The binder covered a patch of strands and adjoining loops on a DUF2251 domain-containing protein from Sphingomonas, a surface where aliphatic and aromatic side chains lay among polar and charged ones. The binder was a nanobody (VHH) of 116 residues. All structures and binding effects described here came from computational prediction, and none was measured in a laboratory.

Target sequence: MPHHFAVIDIYESAIQSKGQFGVVFKRDDESAYFYLLDMHKPAGNAIIAALDVGPAISVRSDAPVRVRWSEVSSVAGLFVGDVLTAIFETHSDEPKGRFVMHEDFRLF

Starting design: QVQLQESGGGLVQAGGSLRLSCAASGNIFSNSFMGWYRQAPGKEREFVAGISSSGTYYADSVKGRFTISRDNAKNTVYLQMNSLKPEDTAVYYCAAYDLRGLTAYWGQGTQVTVSS

A model of the two together, with the target as the first chain:
């Protein structure tokens, strides 16, 4: 039973240097999600993809989370304790988030 | 609540210049991105220019001609439009994206008409 801190929403964000896409990591006491946003879409629904990263976060709940873009590969990465954990690839018409495989480390 | 109000539109001859302003009220600077979008008759609304804490962004069709800037003291974003062309004719909308709340806010738009 945690009594040392108030429950605080945690989030990190990064915008691609070309400005079309952004990513947001958002975590509260019930969930943790990695979102892909299309900043070129008009009003209402900038979120174009979402990945539930709760399972990947729960084992290391005190590890820092960062998000950033690999501008060369047009890929956004979620890092838990400096370890690349999940990505969005923006090359397709329907981008999907996924957890990383060994070869993905070369994208950063 | 965030409210955005555009101004500075009007009629201008090709080759001329206009400066658009977008004044914001409320907690707009908890947002990390503000942008300008435009919609010409019969066309879809398209991105023009954006600004965040990390930089500025432009659609290819306006690079080198338009400049976006921000005055944080006045809660205002500007779009300086130079070398205007008839194809720049559109209603220009200011938008603010609150990335933390995942919410977008829009102004009502201002008409820009470029005559030949």
């Amino acid at each position: 039973m945690p009594h040392h801190f108030a429950v605080i929403d945690i989030y990190e964000s990064a915008i691609q240097s070309k400005g079309q896409f952004g990513v947001v990591f958002k975590r509260d006491d019930e969930s943790a999600y990695f979102y892909l946003l299309d900043m070129h879409k008009p009003a209402g629904n900038a979120i174009i993809a979402a990945l539930d990263v709760g399972p990947a976060i729960s084992v290391r709940s005190d590890a820092p989370v960062r998000v950033r873009w690999s501008e060369v590969s047009s890929v956004a990465g979620l890092f838990v304790g400096d370890v690349l954990t999940a990505i969005f690839e923006t090359h397709s018409d329907e981008p999907k988030g996924r957890f990383v495989m060994h070869e993905d480390f070369r994208l950063f | 609540q965030v409210q955005l109000q555009e101004s500075g539109g009007g009629l201008v001859q090709a080759g001329g210049s206009l400066r658009l302003s977008c004044a914001a009220s409320g907690n707009i600077f908890s947002n990390s991105f503000m942008g300008w979008y435009r919609q010409a008759p019969g066309k879809e609304r398209e991105f023009v220019a954006g600004i965040s804490s990390s930089g500025t962004y432009y659609a290819d069709s306006v690079k080198g001609r338009f400049t976006i800037s921000r005055d944080n003291a006045k809660n205002t974003v500007y779009l300086q439009m130079n070398s205007l062309k008839p194809e720049d004719t559109a209603v220009y909308y200011c938008a603010a994206y609150d990335l933390r709340g995942l919410t977008a806010y829009w102004g009502q738009g201002t008409q820009v008409t470029v005559s030949s």

Residues are numbered sequentially along each chain, not by an antibody scheme. In the starting model, binder F33 in CDR1 lay against target I15 and M39, and binder Y57 in CDR2 against target I15, S17 and G19. In CDR3, Y97 met target M39 and A46, R100 met target Y11, and L102 met target V24, Y35 and I47. Framework residues Y37, F47 and W106 lined the target loop from M39 to A43. A script chose the mutations, applying each set to the best design so far.

## Variant 1: R100->K, L102->A

With R100->K and L102->A in CDR3, the binder was predicted to grip the target worse. R100 had rested on target Y11 and L102 on target V24, Y35 and I47, but the variant could not be placed reliably, so its contacts were unknown. Trimming leucine to alanine plausibly cost hydrophobic packing, although either mutation could have been responsible. The starting design was retained.

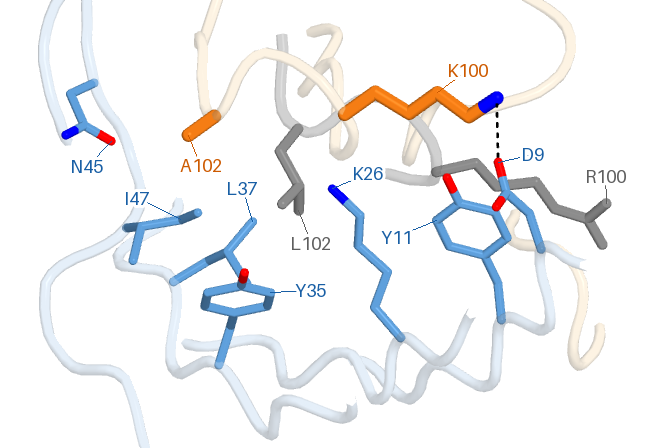
R100->K and L102->A near target Y11, Y35 and I47, with old side chains in gray, new ones in orange and target residues in blue. These views use one predicted model apiece and draw its polar contacts as dashes; only those that persist from model to model count as bonds in the text.

## Variant 2: S52->Y

Once S52->Y was introduced in CDR2, the modelled interaction strengthened. Serine had only grazed target I15, whereas tyrosine packed against it and hydrogen-bonded to target S13. Binder L102 also gained contact with target K26. The longer side chain probably bridged a gap, offering a ring to the isoleucine and a hydroxyl to the serine. This became the best design so far.

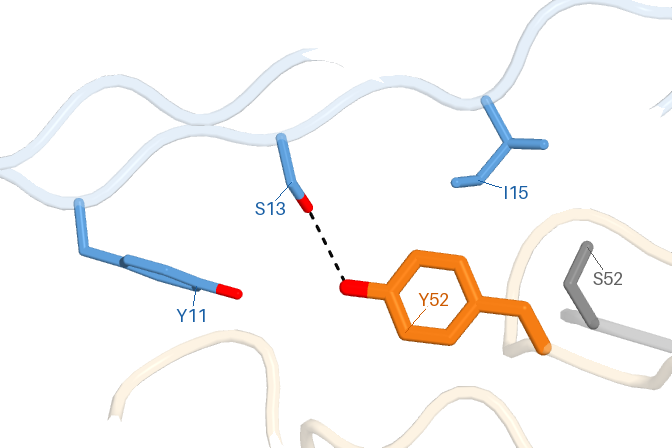
S52->Y beside target Y11, S13 and I15.

## Variant 3: L99->F, G101->L

Checked in silico, L99->F with G101->L looked like an upgrade. In CDR3, L99 had touched target Y11 and V24, while F99 spread across target S13, I15, V24, L37 and M39. Position 101 only brushed target K26 before and after. A broad ring covering mostly hydrophobic surface seemed the likelier source of the gain, but the mutations were not separated. Both were carried forward.

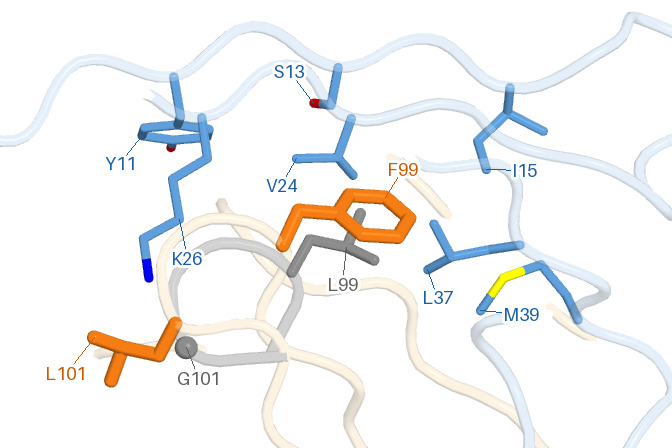
L99->F and G101->L with target I15, V24, K26, L37 and M39.

## Variant 4: L102->D

L102->D in CDR3 was computed to be unfavorable for binding. Leucine had lain against target V24, K26, Y35 and I47, and aspartate kept only I47. A short, charged side chain presumably suited this largely nonpolar patch poorly, even with a lysine nearby. New contacts from binder N31 to target Y11 and from the binder F99 backbone to target K26 did not compensate, and the mutation was dropped.

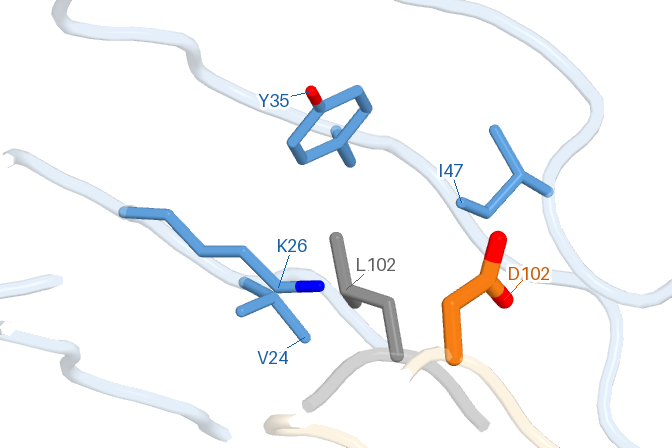
L102->D among target V24, K26, Y35 and I47.

## Variant 5: S54->R, A104->Y

S54->R with A104->Y seemed to help predicted binding. Position 54 in CDR2 made no lasting target contact in either form. In CDR3, A104 had scarcely reached target G44, but Y104 settled onto target M39, P42 and A46. Binder Y97 gained packing and a hydrogen bond to the backbone at target N45, and binder F33 gained contact with target I15, while binder F99 lost target M39. The contacts pointed to better coverage of the loop by tyrosine, without proving it. Both mutations joined the best design so far.

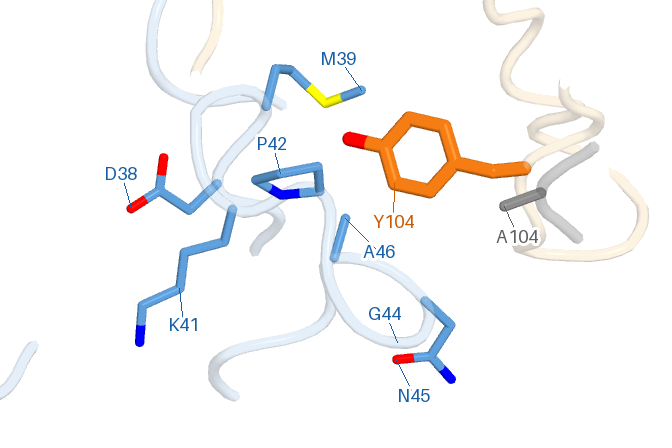
A104->Y beside target M39, P42, G44 and A46.

## Variant 6: Y97->M, R100->I

With Y97->M and R100->I in CDR3, the binder's predicted grip was far worse. Y97 had contacted target L37, M39, N45 and A46 and hydrogen-bonded to the N45 backbone; methionine held only M39. I100 preserved the packing on target Y11 and the backbone hydrogen bond to target K26, but lost arginine's salt bridge to target D9. Both losses could have mattered, and neither mutation was kept.

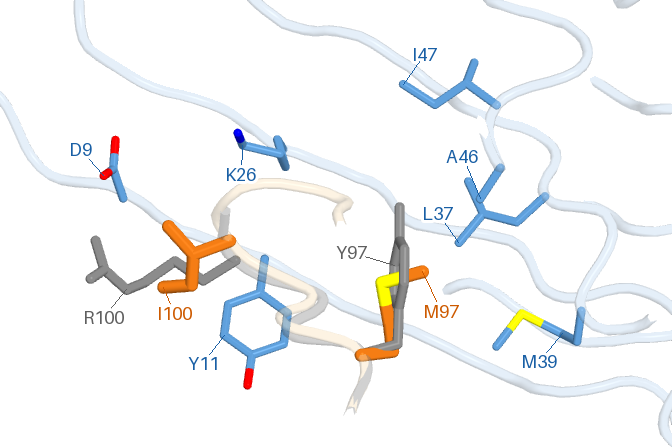
Y97->M and R100->I with target D9, Y11, K26, L37 and M39.

## Variant 7: F33->L, Y104->W

Once F33->L in CDR1 and Y104->W in CDR3 were introduced, the computed interaction stayed about the same. L33 still met target I15 and M39, and W104 still covered target M39, P42 and A46. Both sites appeared to accept another sizeable hydrophobic side chain. With no clear gain, the best design so far stood.

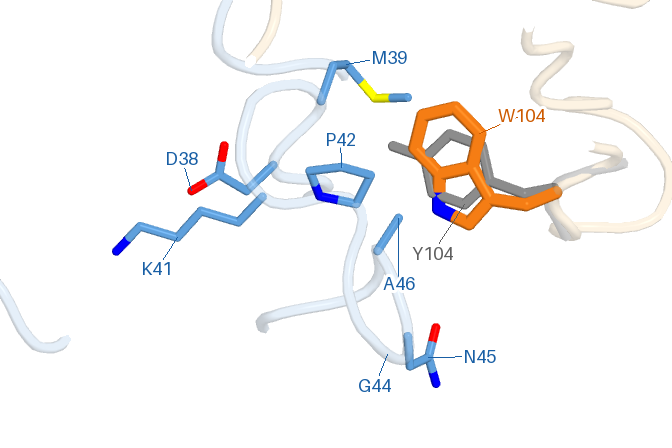
Y104->W next to target M39, P42 and A46.

## Variant 8: F99->N

On an in silico check, F99->N looked like a large downgrade. This CDR3 phenylalanine had covered target Y11, S13, I15, V24 and L37, and the variant had no dependable binding pose. A small polar amide probably could not replace the ring on these strands. The mutation was discarded, but because it came alone, it showed how much the prediction depended on position 99.

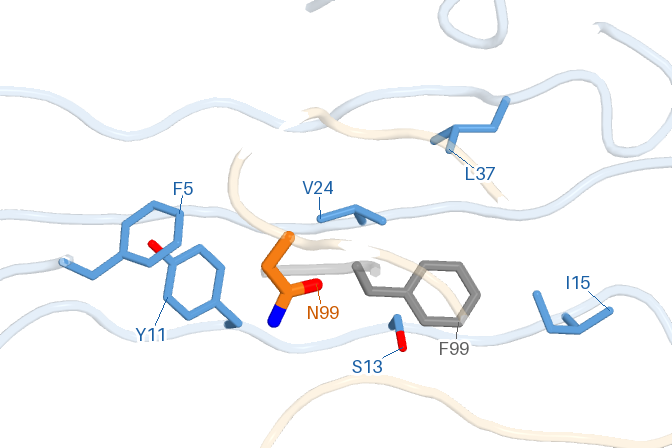
F99->N with target Y11, S13, I15, V24 and L37.

## Variant 9: F99->G, L102->T

F99->G with L102->T was predicted to be strongly unfavorable for binding. The two CDR3 side chains had covered neighboring strand patches that met at target V24. Glycine removed the ring, and threonine was shorter and more polar than leucine, so lost hydrophobic packing was a reasonable explanation. The new pose was too uncertain to confirm it, and the pair was rejected.

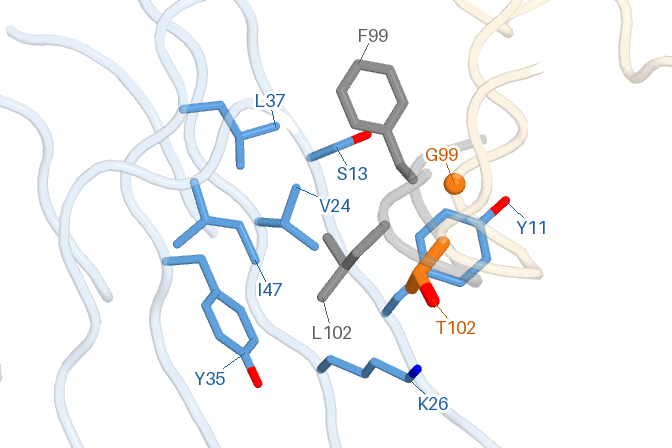
F99->G and L102->T, laid onto the earlier design's pose, with target Y11, V24, Y35 and I47.

## Variant 10: Y97->K

Y97->K in CDR3 seemed to hurt modelled binding badly. Lysine still touched target M39 and A46 and hydrogen-bonded to the backbone of target M39 and K41, but gave up tyrosine's contacts with target L37 and N45. Binder Y104 also lost target M39 and A46 while picking up A43. The new hydrogen bonds apparently could not replace a ring that may also have supported its neighbor. Y97 stayed.

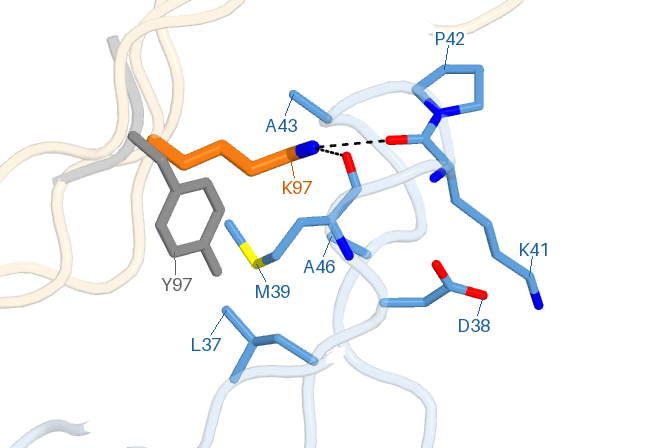
Y97->K near target L37, M39, K41 and A46.

## Variant 11: Y97->F, R100->F

With Y97->F and R100->F in CDR3, the binder was expected to hold the target less well. F97 kept target L37, M39 and A46 but, lacking the hydroxyl, lost the hydrogen bond and packing at target N45. F100 lay against target D9 and Y11 with no charge for a salt bridge. Each mutation removed a polar interaction, so the cost could not be assigned to one. Both were set aside.

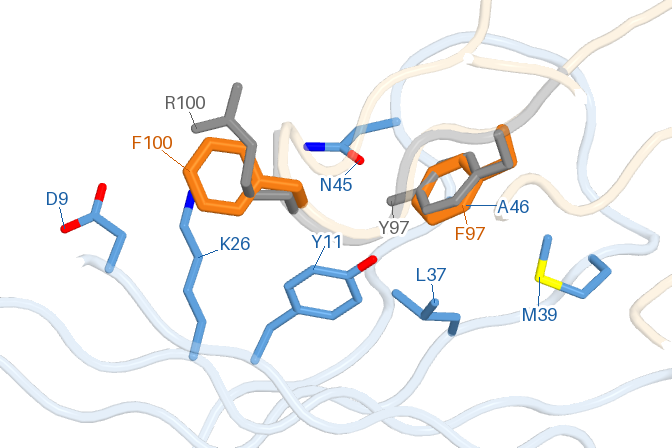
Y97->F and R100->F with target D9, Y11, M39 and N45.

## Variant 12: Y97->P, L102->I

Once Y97->P and L102->I were introduced in CDR3, the predicted interaction weakened sharply. Y97 had reached from target L37 to the loop, and L102 had sat on target V24, Y35 and I47; no trustworthy pose emerged for their replacements. Proline removed the ring and may have distorted the CDR3 backbone, while the effect of isoleucine's different branching remained unknown. Neither was adopted.

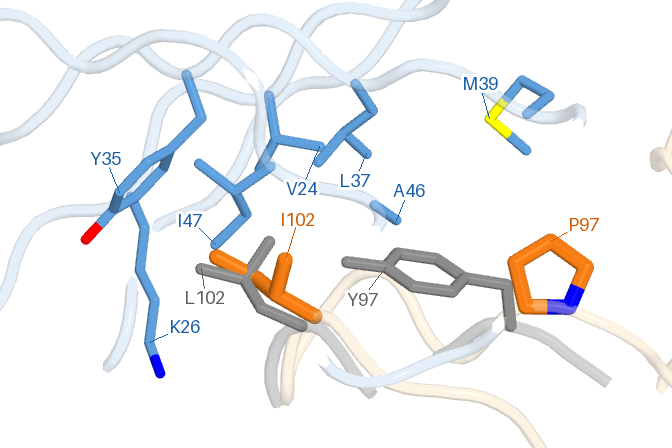
Y97->P and L102->I with target V24, Y35, L37, M39 and I47.

## Variant 13: L101->F

Checked computationally, L101->F looked like a wash. Both side chains merely skimmed target K26, which suggested that this CDR3 position had little surface to pack against. Elsewhere, binder N31 gained a hydrogen bond and packing with target Y11, and binder Y104 lost target M39. L101 was retained.

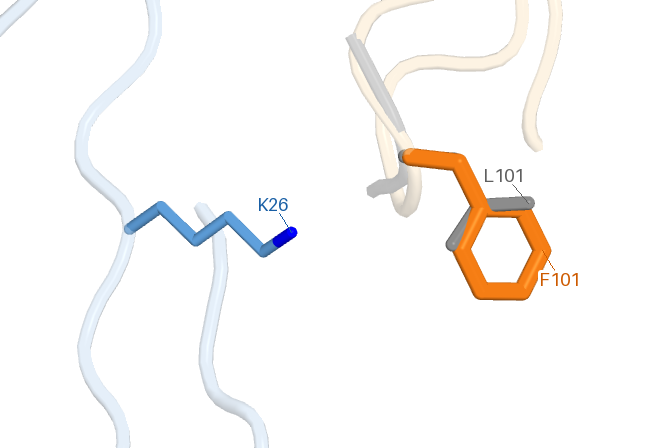
L101->F beside target K26.

## Variant 14: Y57->N, Y104->S

Y57->N with Y104->S was unfavorable for binding in the model. In CDR2, Y57 had rested on target I15, K18 and G19; asparagine kept G19 and hydrogen-bonded to target H40 and the K18 backbone. In CDR3, S104 gave up target M39, P42 and A46 for a faint touch on G44, and binder Y97 lost its hold on target N45. Added hydrogen bonds again seemed a poor trade for aromatic packing, and both tyrosines stayed.

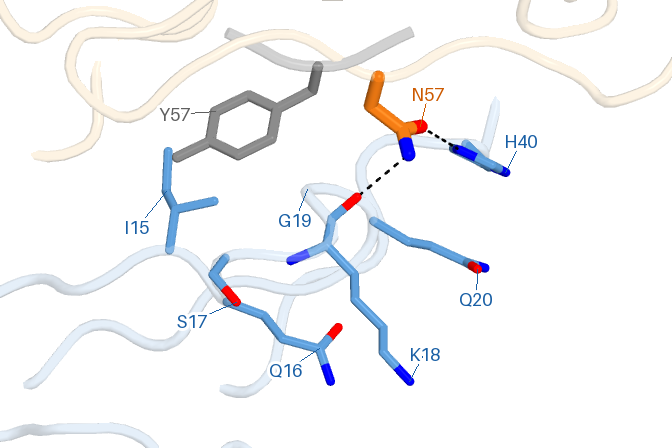
Y57->N among target I15, K18, G19 and H40.

## Variant 15: Y52->K, F99->W

Y52->K in CDR2 with F99->W in CDR3 appeared to damage predicted binding severely. Both original rings had contacted target S13 and I15, and the variant could not be positioned with confidence. Tryptophan may have been too bulky for the site, or lysine a poor substitute for tyrosine, but there were no reliable contacts to decide between these readings. The pair was dropped.

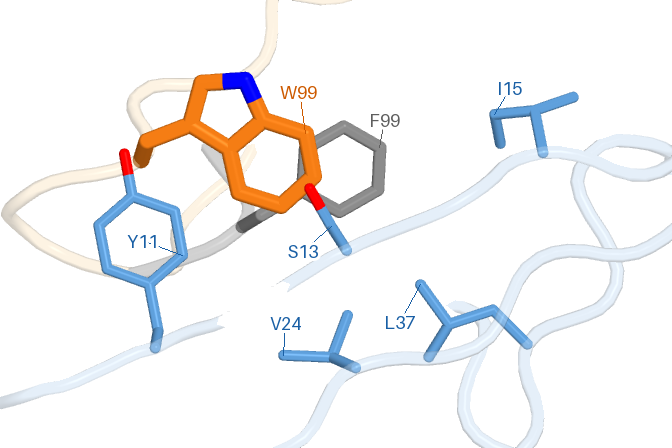
F99->W, laid onto the earlier design's pose, with target Y11, S13, I15, V24 and L37.

## Variant 16: F99->G, R100->Y

With F99->G and R100->Y in CDR3, the computed grip on the target was much weaker. The mutations removed both the ring that had covered the target strands and the charge that had paired with target D9. The new pose was unreliable, though the outcome matched the other variants that replaced F99. The best design so far was unchanged.

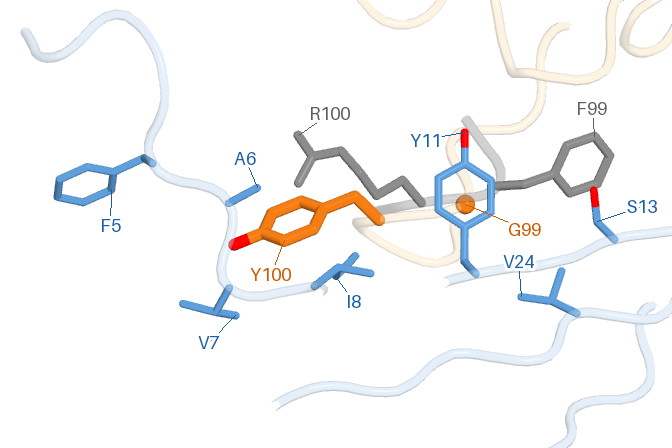
F99->G and R100->Y with target F5, Y11, S13 and V24.

## Variant 17: Y52->W, Y57->F

Once Y52->W and Y57->F were introduced in CDR2, the modelled interaction persisted at about the same strength. W52 lost the hydrogen bond to target S13 but lay on target A14 and I15. F57 kept target I15, K18 and G19 and added S17. Aromatic coverage seemed to matter more here than either hydroxyl. The mutations were not carried forward.

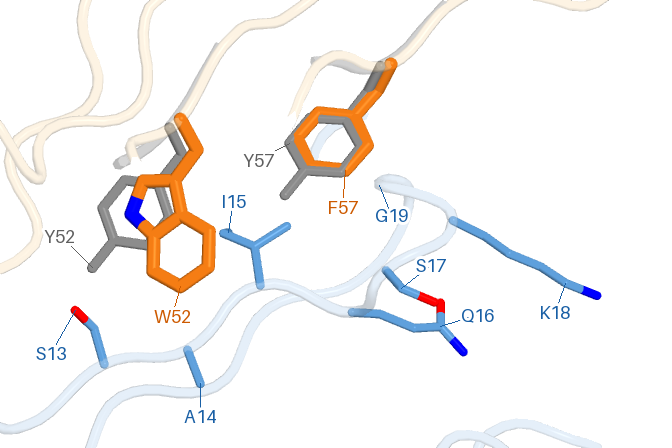
Y52->W and Y57->F along target S13, A14, I15, S17, K18 and G19.

## Variant 18: Y97->F, Y104->W

Tested in silico, Y97->F with Y104->W in CDR3 looked like a downgrade. W104 matched tyrosine's contacts with target M39, P42 and A46, while F97 kept target L37 and M39 but lost N45 and A46. Since Y104->W had been tolerated in variant 7, the missing hydroxyl at position 97 was the likelier cause. Neither mutation was kept.

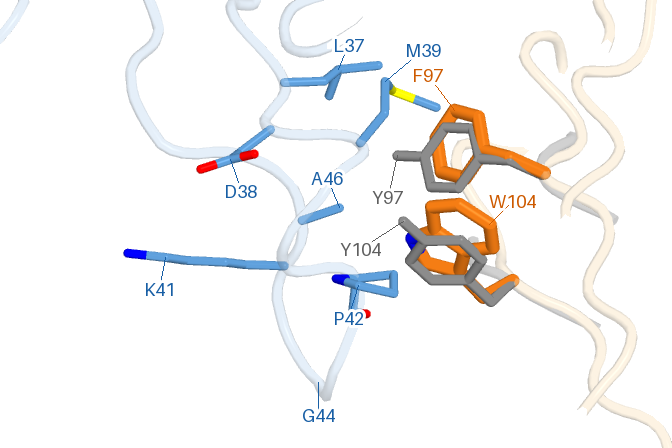
Y97->F and Y104->W near target L37, M39, P42 and A46.

## Variant 19: R54->S, Y97->F

R54->S with Y97->F was predicted to be unfavorable for binding. Position 54 in CDR2 again had no stable target contact. In CDR3, F97 lost the hydrogen bond and packing at target N45. Binder Y104 also lost target M39 and A46, and framework R45 lost target P42. Every variant containing Y97->F had fared worse, which implicated the hydroxyl, although that mutation was never tried alone. The pair was discarded.

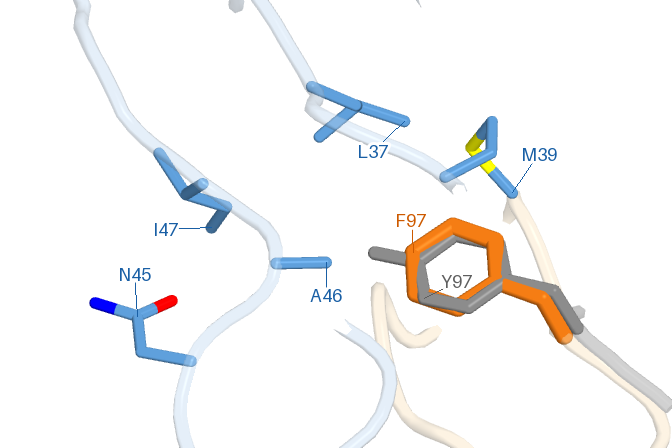
Y97->F with target L37, M39, N45 and A46.

## The final design

The best design overall was variant 5, which carried S52->Y, S54->R, L99->F, G101->L and A104->Y. It was predicted to bind far better than the starting design, and its interface was modelled with confidence.

Final sequence: QVQLQESGGGLVQAGGSLRLSCAASGNIFSNSFMGWYRQAPGKEREFVAGIYSRGTYYADSVKGRFTISRDNAKNTVYLQMNSLKPEDTAVYYCAAYDFRLLTYYWGQGTQVTVSS

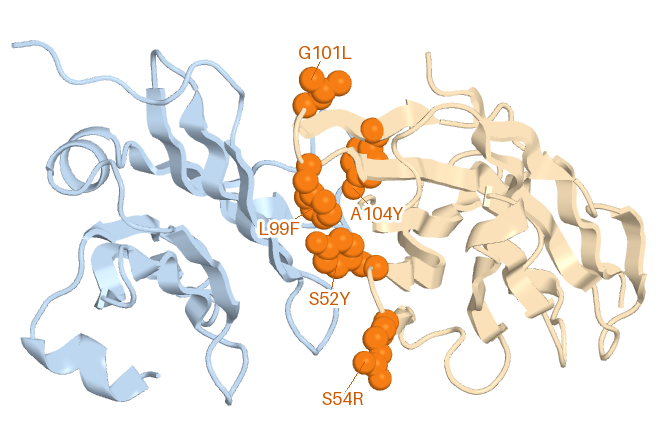
The whole final complex, with the target in pale blue, the binder in pale orange and side chains that differ from the start as orange spheres.

## What this target wanted from a binder

The predictions favored a CDR3 that covered the target's strands with hydrophobic side chains. Phenylalanine did best at binder position 99, over target Y11, S13, I15, V24 and L37, and leucine at 102, over target V24, Y35 and I47. At binder position 97 they favored tyrosine, which combined ring packing with a hydrogen bond to the target N45 backbone, and at 104 a large aromatic against target M39, P42 and A46. Arginine at 100, paired with target D9, appeared worth keeping, though it was never changed alone.

In CDR2, the predictions favored aromatic rings at 52 and 57 around target I15, with some freedom in the choice of ring. Binder position 33 accepted phenylalanine or leucine, and positions 54 and 101 showed little direct involvement. Framework Y37, R45, F47 and W106 contacted the target loop from M39 to P42 but were not varied.

The changes to avoid, according to the predictions, were small or polar residues at binder positions 99 and 102, any of the tested replacements for Y97, and exchanging the rings at 57 and 104 together for small polar side chains. Hydrogen bonds accompanied predicted gains when they came with added packing, and did not rescue variants that gave that packing up.